# Mutating a minibinder against a STAS-like domain-containing protein

The binder covers a largely helical surface of a STAS-like domain-containing protein from Bacillaceae, where exposed hydrophobic side chains lie among polar and charged ones. It has 71 residues and meets this surface with the first two of its three helices.

Target sequence: MNINVFDIIGRSALSMSKGNDLYEVIIRHIKKGEKITLNFENVEMFASLFFNTSIGRLLKDYKPEELSEKVRFENLTPVGKDLLRRSIRNSAEYFSNESVRTAIDKVVPEIEGKDR

Starting binder: SVYEEAMNKWNKLSFLYIDNREKFEKKGYEKEFERLNKKVAKLDESSDEKKIKDFIKDVEKFKKELDKALN

This is the structural model for those sequences.
């Protein structure tokens, strides 16, 4: 299932309100057993609070491995990727999940700097 | 780094706030939360360390206020 994030929240992913709007869309599809792809094309500005509200909250109910199987991310800017990775790491720590570094790489893979 | 500490503390505070949003907003904490959110949006790894440390102090003070409000 491809979801156009711009169509839900517009150009700026900066607020808790917009984060909550995206969260509710994600939860609705995941509870139906669907796998989703979040396309961030044309989303130009990001804040940590947006990702904490939309994605980080998912770690209350889904381990990072489960999340990586259910949700994919496309067209995030480098800043967006960085904020998302921080949100997942800190959320996993907040909910007492262990082995967070390995799990983050599964949800938001870093392609460069792989094994040598 | 000081920036990494600030982001870690801010994100964890935000999860506490998100988990208890209705309670904290009824108690009038939304303005302070949004003030801190605007401050963190202006920080990056190149920001002045004193500015980042001042932000960390604001976050820690607010965290204590929120913890008390939960009791």
């Amino acid at each position: 299932m491809n979801i156009n994030v711009f169509d839900i929240i517009g150009r700026s992913a900066l607020s808790m309100s917009k984060g909550n709007d995206l969260y509710e869309v994600i939860i609705r599809h995941i509870k139906k057993g669907e796998k989703i792809t979040l396309n961030f094309e044309n989303v130009e500005m990001f804040a940590s609070l947006f990702f904490n509200t939309s994605i980080g909250r998912l770690l209350k109910d889904y381990k990072p491995e489960e999340l990586s199987e259910k949700v994919r991310f496309e067209n995030l800017t480098p800043v967006g990727k960085d904020l998302l990775r921080r949100s997942i790491r800190n959320s996993a720590e907040y909910f007492s999940n262990e082995s967070v570094r390995t799990a983050i790489d599964k949800v938001v893979p870093e392609i460069e700097g792989k094994d040598r | 780094s000081v920036y990494e500490e600030a982001m870690n503390k801010w994100n964890k505070l935000s999860f506490l706030y998100i988990d208890n949003r209705e309670k904290f907003e009824k108690k009038g904490y939304e303005k302070e939360f949004e003030r801190l959110n605007k401050k963190v949006a202006k920080l990056d790894e190149s920001s002045d360390e004193k500015k980042i440390k001042d932000f960390i102090k604001d976050v820690e003070k607010f965290k204590k206020e929120l913890d008390k409000a939960l009791n």

All structures and effects come from computational prediction, and none is measured. Each variant is compared with its parent, the best design up to that point. Mutations are always in the binder.

## Methionine 7 to histidine, asparagine 11 to lysine, phenylalanine 33 to glutamate

In the first helix, Met7 grazes the target's Ser48, Leu83, Arg86 and Asn90, while Asn11 hydrogen-bonds to and packs against its Asn52 and Asn90. Phe33, in the second helix, rests on target Leu49.

Our model estimates that these mutations greatly diminish binding, and the variant is dropped. It cannot be placed reliably on the target. Disrupted hydrogen bonds or a charge beside Leu49 could be responsible, but the effects cannot be separated.

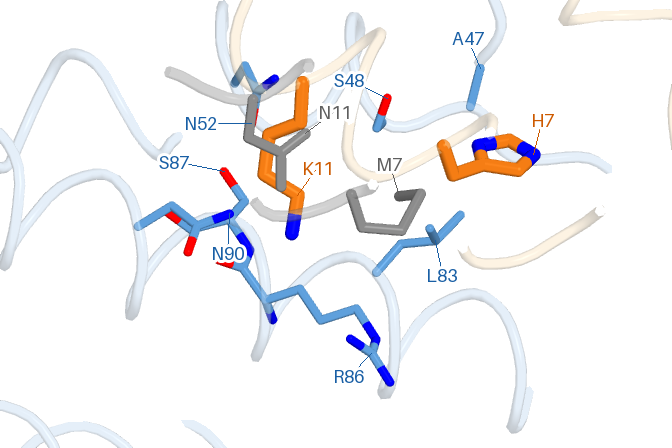
Asparagine 11 to lysine and methionine 7 to histidine near target Ser48, Asn52, Arg86 and Asn90, with old side chains gray, new ones orange and target residues blue. Each close-up shows one of several predicted models, with close polar atoms joined by dashes; the discussion ignores those that don't recur across predictions.

## Phenylalanine 33 to leucine

Phe33 packs against the target's Leu49. Given leucine here, the binder is expected to bind better, and this variant becomes the parent.

Leu33 reaches both Leu49 and Met16 of the target, and binder Asn37 gains a hydrogen bond to the backbone of target Leu14. A smaller, branched side chain probably fits this hydrophobic patch better, outweighing some lost first-helix contacts with target Asn52, Arg89 and Asn90.

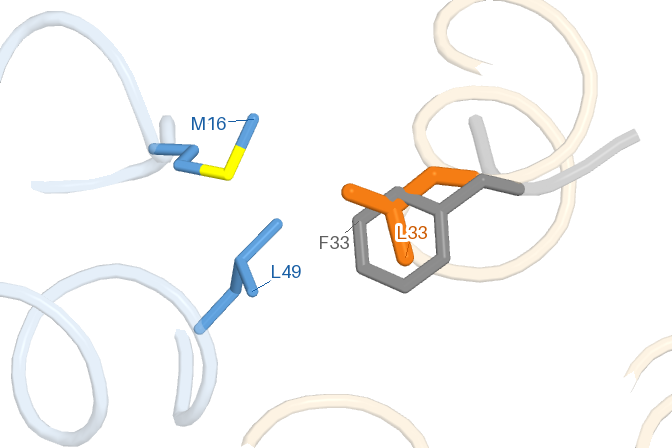
Phenylalanine 33 to leucine, with target Met16 and Leu49.

## Asparagine 8 to aspartate, glutamate 30 to aspartate, asparagine 71 to glutamine

Asn8 only brushes the target's Asn90 in this parent, and Glu30 and the terminal Asn71 have no stable contact. In our computational screen, the combination is predicted to leave binding about unchanged, so the parent stays.

Asp8 forms a salt bridge with target Arg89 and a hydrogen bond to Asn90, while the other two remain unengaged. Exposed polar pairs may gain little over their interactions with water.

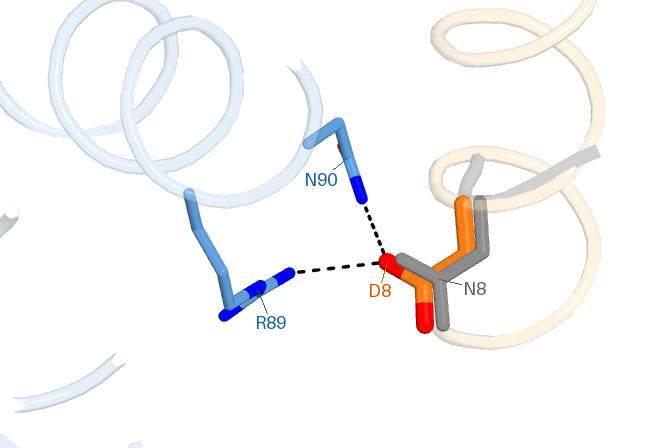
Asparagine 8 to aspartate, with target Arg89 and Asn90.

## Glutamate 34 to asparagine

Glu34, in the second helix, lightly touches the target's Met16 and Leu49. Our model estimates that asparagine does not appreciably change binding, and it is not kept. The shorter, neutral side chain makes no lasting contact, suggesting that the original contributes little here.

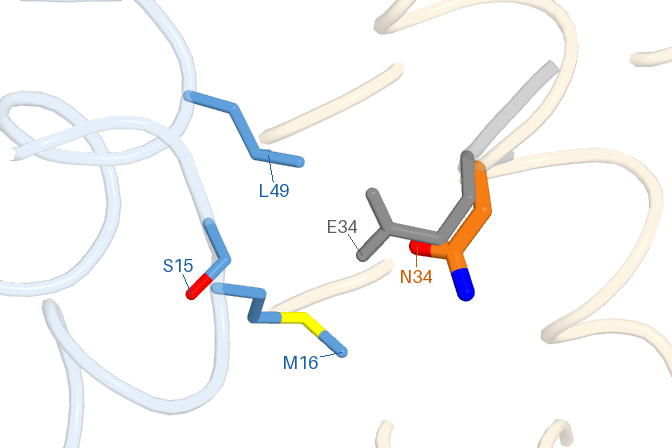
Glutamate 34 to asparagine, with target Ser15, Met16 and Leu49.

## Glutamate 34 to aspartate

This mutation shortens the same lightly touching side chain but preserves its charge. With aspartate, the binder is expected to bind much as before, and the parent stands. Asp34 also falls out of contact, so neither length nor charge appears important in this parent.

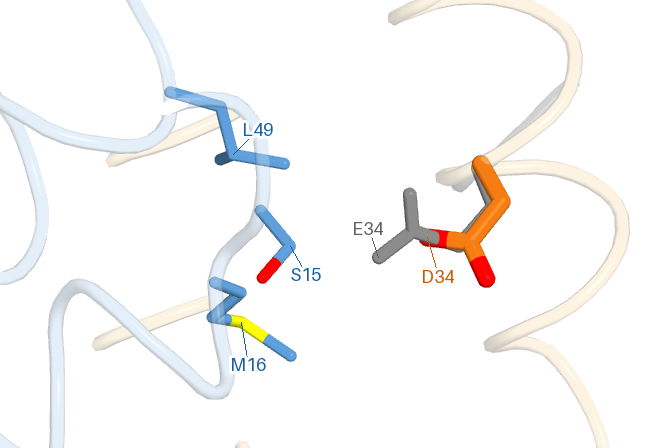
Glutamate 34 to aspartate, with target Ser15, Met16 and Leu49.

## Glutamate 4 to proline

Glu4, near the start of the first helix, forms a salt bridge with the target's Arg86. In our screen, proline is predicted to weaken binding and is rejected. Pro4 makes no stable target contact. Losing the charge pair is the likely cost, although proline may also disturb the helix.

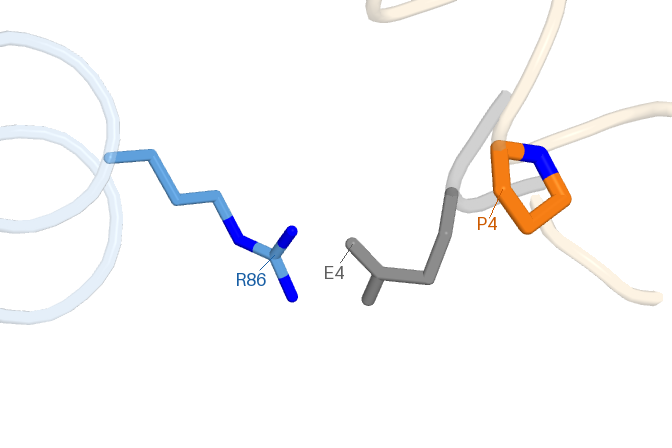
Glutamate 4 to proline, with target Arg86.

## Tyrosine 17 to leucine

Tyr17, in the first helix, lies against the target's Met16. Our model estimates that leucine diminishes binding, so tyrosine is retained.

Leu17 still touches Met16, but binder Leu33 loses it, while binder Glu30 packs against it and Glu34 hydrogen-bonds to its backbone. A broad aromatic ring may cradle methionine better than this rearrangement does.

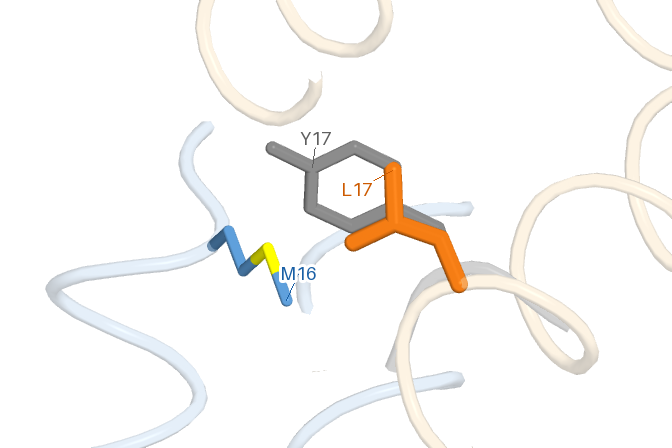
Tyrosine 17 to leucine, with target Met16.

## Arginine 21 to glutamine

Arg21, in the first helix, packs against the target's Met16 and hydrogen-bonds to its Asn20. Given glutamine, the binder is expected to bind better, and this variant becomes the parent.

Gln21 makes the same contacts, so they do not explain the gain. Removing a positive charge near target Arg57 is one possible reason.

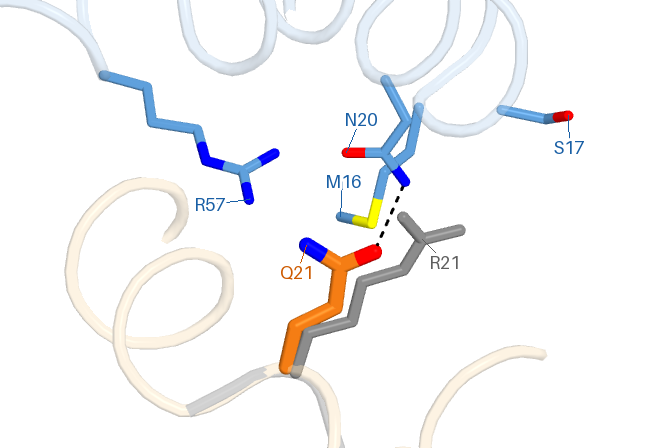
Arginine 21 to glutamine, with target Met16, Ser17, Asn20 and Arg57.

## Glutamate 4 to aspartate, methionine 7 to valine, tryptophan 10 to phenylalanine

Along the first helix, Glu4 pairs with the target's Arg86, Met7 skims its Ser48, Leu83, Arg86 and Asn90, and Trp10 hydrogen-bonds to its Ser48. In our screen, the combination is predicted to strengthen binding, and all three mutations are carried forward.

Asp4 keeps the salt bridge, Val7 packs against Arg86, and Phe10 trades the hydrogen bond for packing on target Ser48 and Leu49. Binder Asn11, Asp19 and Glu30 gain packing on target Asn52, Tyr94 and Met16, respectively, while Gln21 loses its contacts. Smaller side chains may let the helix sit closer, though no single mutation can be credited.

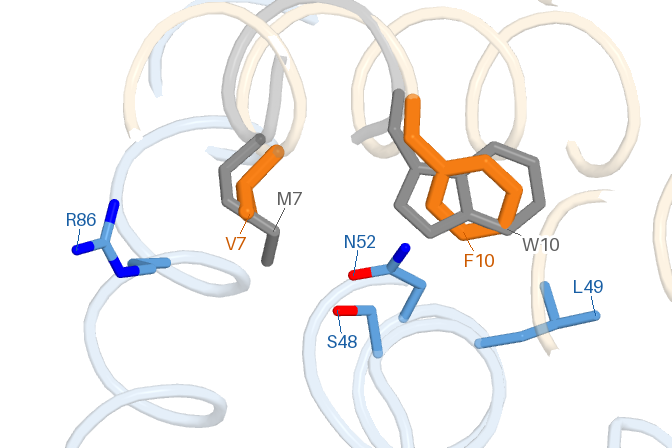
Methionine 7 to valine and tryptophan 10 to phenylalanine, with the old binder overlaid on the new pose beside target Ser48, Leu49, Asn52 and Arg86.

## Asparagine 8 to aspartate, lysine 51 to glutamate, asparagine 71 to glutamine

Asn8 now hydrogen-bonds to the target's Asn90, while Asn71 and Lys51, in the third helix, lack stable contacts. Our model estimates that these mutations leave binding essentially unchanged, and none is kept.

Asp8 preserves the hydrogen bond and again pairs with target Arg89, and the other two stay off the interface. This salt bridge seems to add little in either parent.

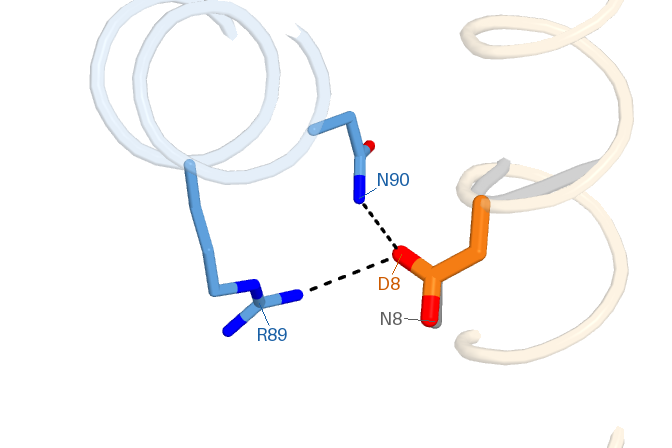
Asparagine 8 to aspartate, with target Arg89 and Asn90.

## Valine 40 to leucine

Val40, in the second helix, grazes the target's Ser48. With leucine, the binder is expected to bind no differently, and the parent stays. Leu40 remains marginal, apparently adding no useful packing. The salt bridge between binder Lys12 and target Glu93 disappears without evident cost.

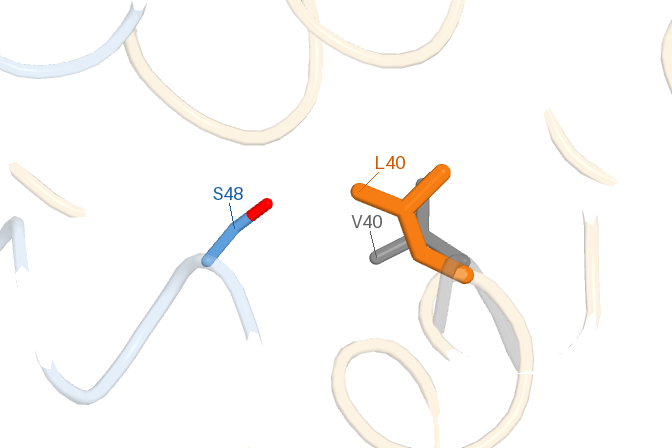
Valine 40 to leucine, with target Ser48.

## Leucine 16 to tyrosine

Leu16, in the first helix, just reaches the target's Tyr94. In our screen, tyrosine is predicted to leave binding about the same and is not adopted. The new ring does pack against Tyr94, but this contact may be too exposed to matter.

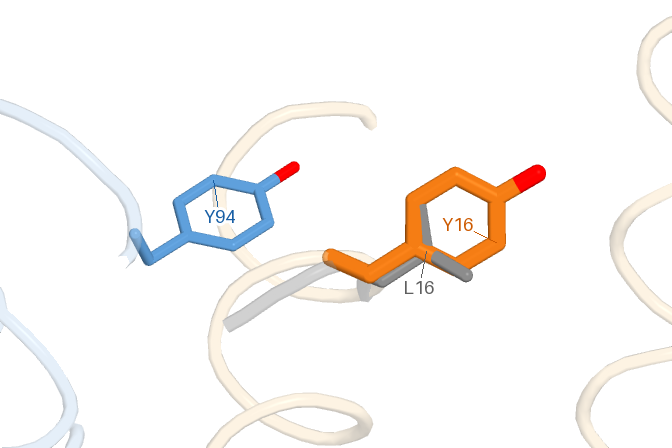
Leucine 16 to tyrosine, with target Tyr94.

## Lysine 38 to leucine, valine 40 to leucine, aspartate 67 to lysine

Val40 brushes the target's Ser48, whereas nearby Lys38 and the third helix's Asp67 have no stable contact. Our model estimates little change in binding, so the parent stands.

Leu38 and Leu40 only graze target Leu14 and Ser48, respectively, and Lys67 remains unengaged. The leucines probably bury too little surface to help.

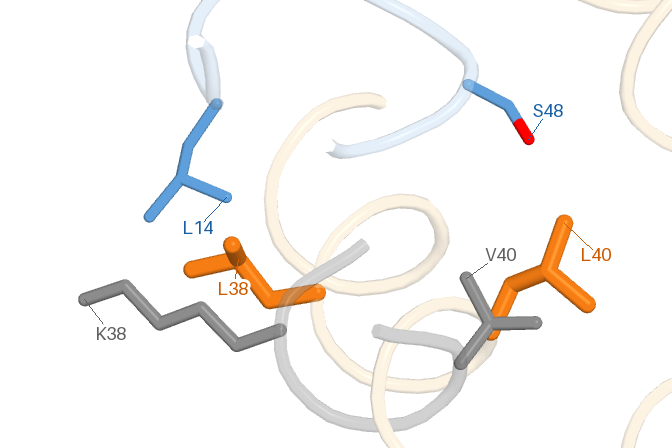
Valine 40 to leucine and lysine 38 to leucine, with target Leu14 and Ser48.

## Lysine 27 to leucine

Lys27 sits in a loop with no lasting target contact. Given leucine, the binder is expected to bind about as well, and the mutation is not kept.

Leu27 is also out of reach. Binder Leu16 and Gln21 gain packing on target Tyr94 and Met16, while Glu30 and Glu34 lose theirs on Met16 and Leu49, shifts that may offset each other.

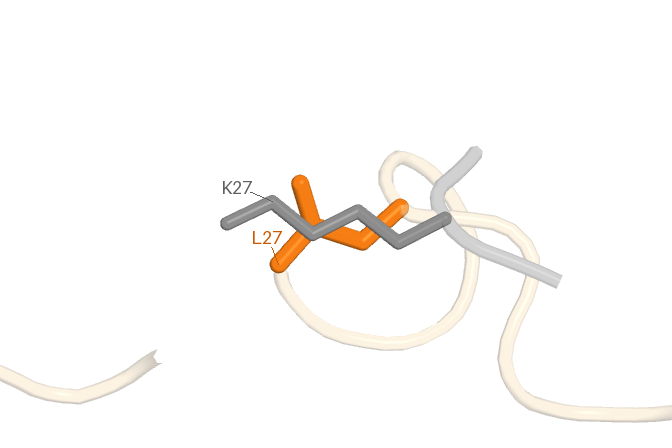
Lysine 27 to leucine, with no target residue close enough to draw.

## Glutamate 30 to leucine

Glu30, in the second helix, now packs against the target's Met16. In our screen, leucine is predicted to leave binding roughly unchanged, and glutamate stays.

Leu30 keeps that contact, while binder Phe15 loses target Phe95. As aspartate was also tolerated earlier, the position seems to have little chemical preference.

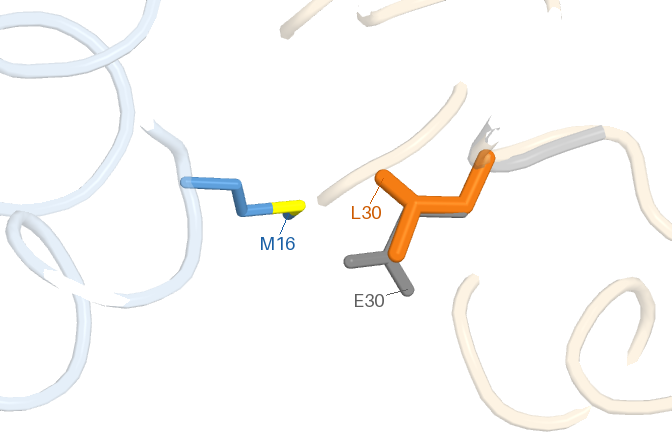
Glutamate 30 to leucine, with target Met16.

## Asparagine 11 to aspartate, phenylalanine 15 to isoleucine, leucine 33 to phenylalanine

Asn11 hydrogen-bonds to the target's Asn52 and Asn90. One helical turn along, Phe15 packs against its Asn52, Gly56, Asn90, Ser91, Tyr94 and Phe95, while Leu33 rests on its Leu49. Our model estimates that these mutations sharply diminish binding, and they are discarded.

Asp11 hydrogen-bonds to target Ser48 instead, Ile15 no longer reaches Gly56 or Phe95, and Phe33 still touches Leu49. Binder Phe10 and Tyr17 lose their packing, although Lys12, Leu16 and Gln21 gain some.

Aspartate cannot donate hydrogen bonds as an amide does, isoleucine lacks the ring's reach, and phenylalanine 33 reverses an earlier predicted gain. Any of these could contribute.

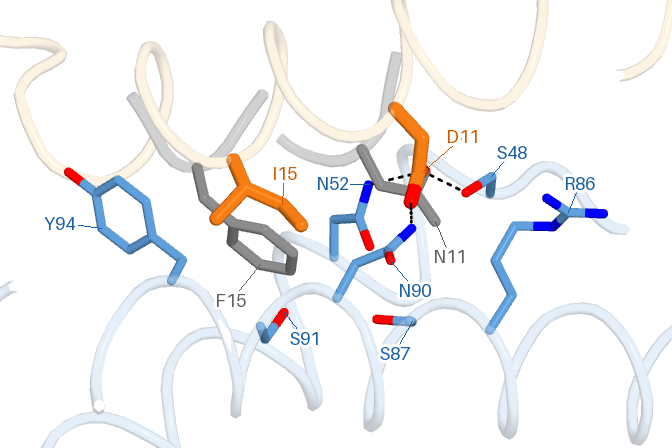
Phenylalanine 15 to isoleucine and asparagine 11 to aspartate, with target Ser48, Asn52, Asn90, Ser91 and Tyr94.

## Phenylalanine 55 to tyrosine

Phe55, in the third helix, has no stable target contact. With tyrosine, the binder is expected to bind no differently, and the parent is retained. Tyr55 also lies away from the interface, which probably explains the lack of effect.

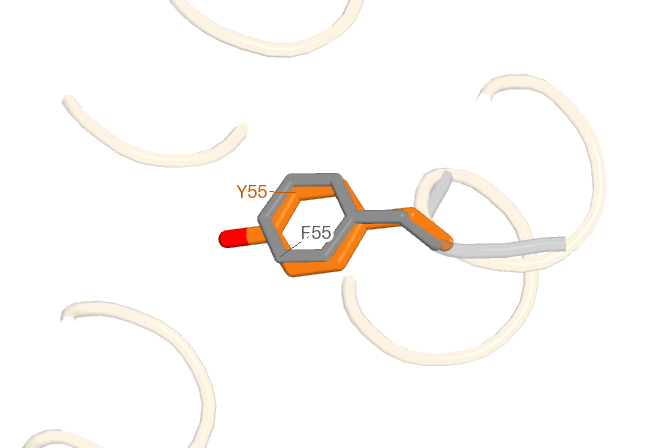
Phenylalanine 55 to tyrosine, with no target residue close enough to draw.

## The best design

The best design carries glutamate 4 to aspartate, methionine 7 to valine, tryptophan 10 to phenylalanine, arginine 21 to glutamine and phenylalanine 33 to leucine. It is predicted to bind far better than the starting binder, with a confidently modelled interface.

Final binder: SVYDEAVNKFNKLSFLYIDNQEKFEKKGYEKELERLNKKVAKLDESSDEKKIKDFIKDVEKFKKELDKALN

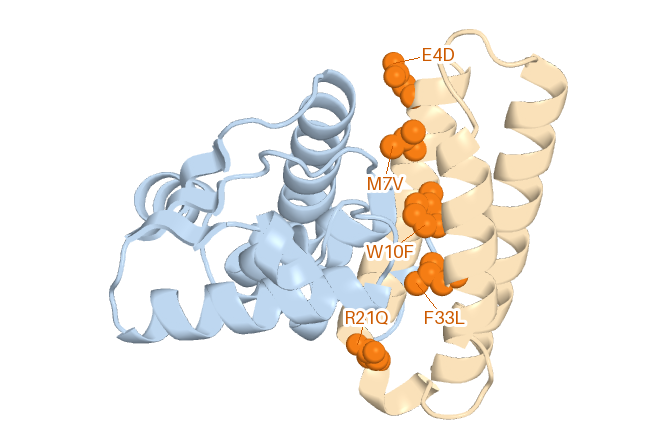
The final complex, with the target pale blue, the binder pale orange and side chains that differ from the start as orange spheres.

## What this target wants from a binder

At the center, the predictions favor keeping binder Asn11, whose amide bridges target Asn52 and Asn90, and Phe15, whose ring spans the surface from Asn52 to Phe95. Neither is tested alone, but both variants that alter this center fare far worse. Binder Ser14 and Ile18 also engage Asn52.

Around target Met16 and Leu49, they favor well-fitted hydrophobic side chains: an aromatic ring at binder position 17 and leucine at 33, with Asn37 bonding to the nearby target backbone. Valine at 7 and phenylalanine at 10 are favored as a set with aspartate at 4.

At the edges, the predictions favor an acidic residue at binder position 4, facing target Arg86, and glutamine over arginine at 21. Binder Asp19 pairs with target Lys60 but is untested.

They argue against proline at 4, leucine at 17 and, more tentatively, charges at 11 or 33 and a smaller side chain at 15. Extra peripheral salt bridges, added bulk at the rim and changes to the third helix bring no predicted benefit in these variants.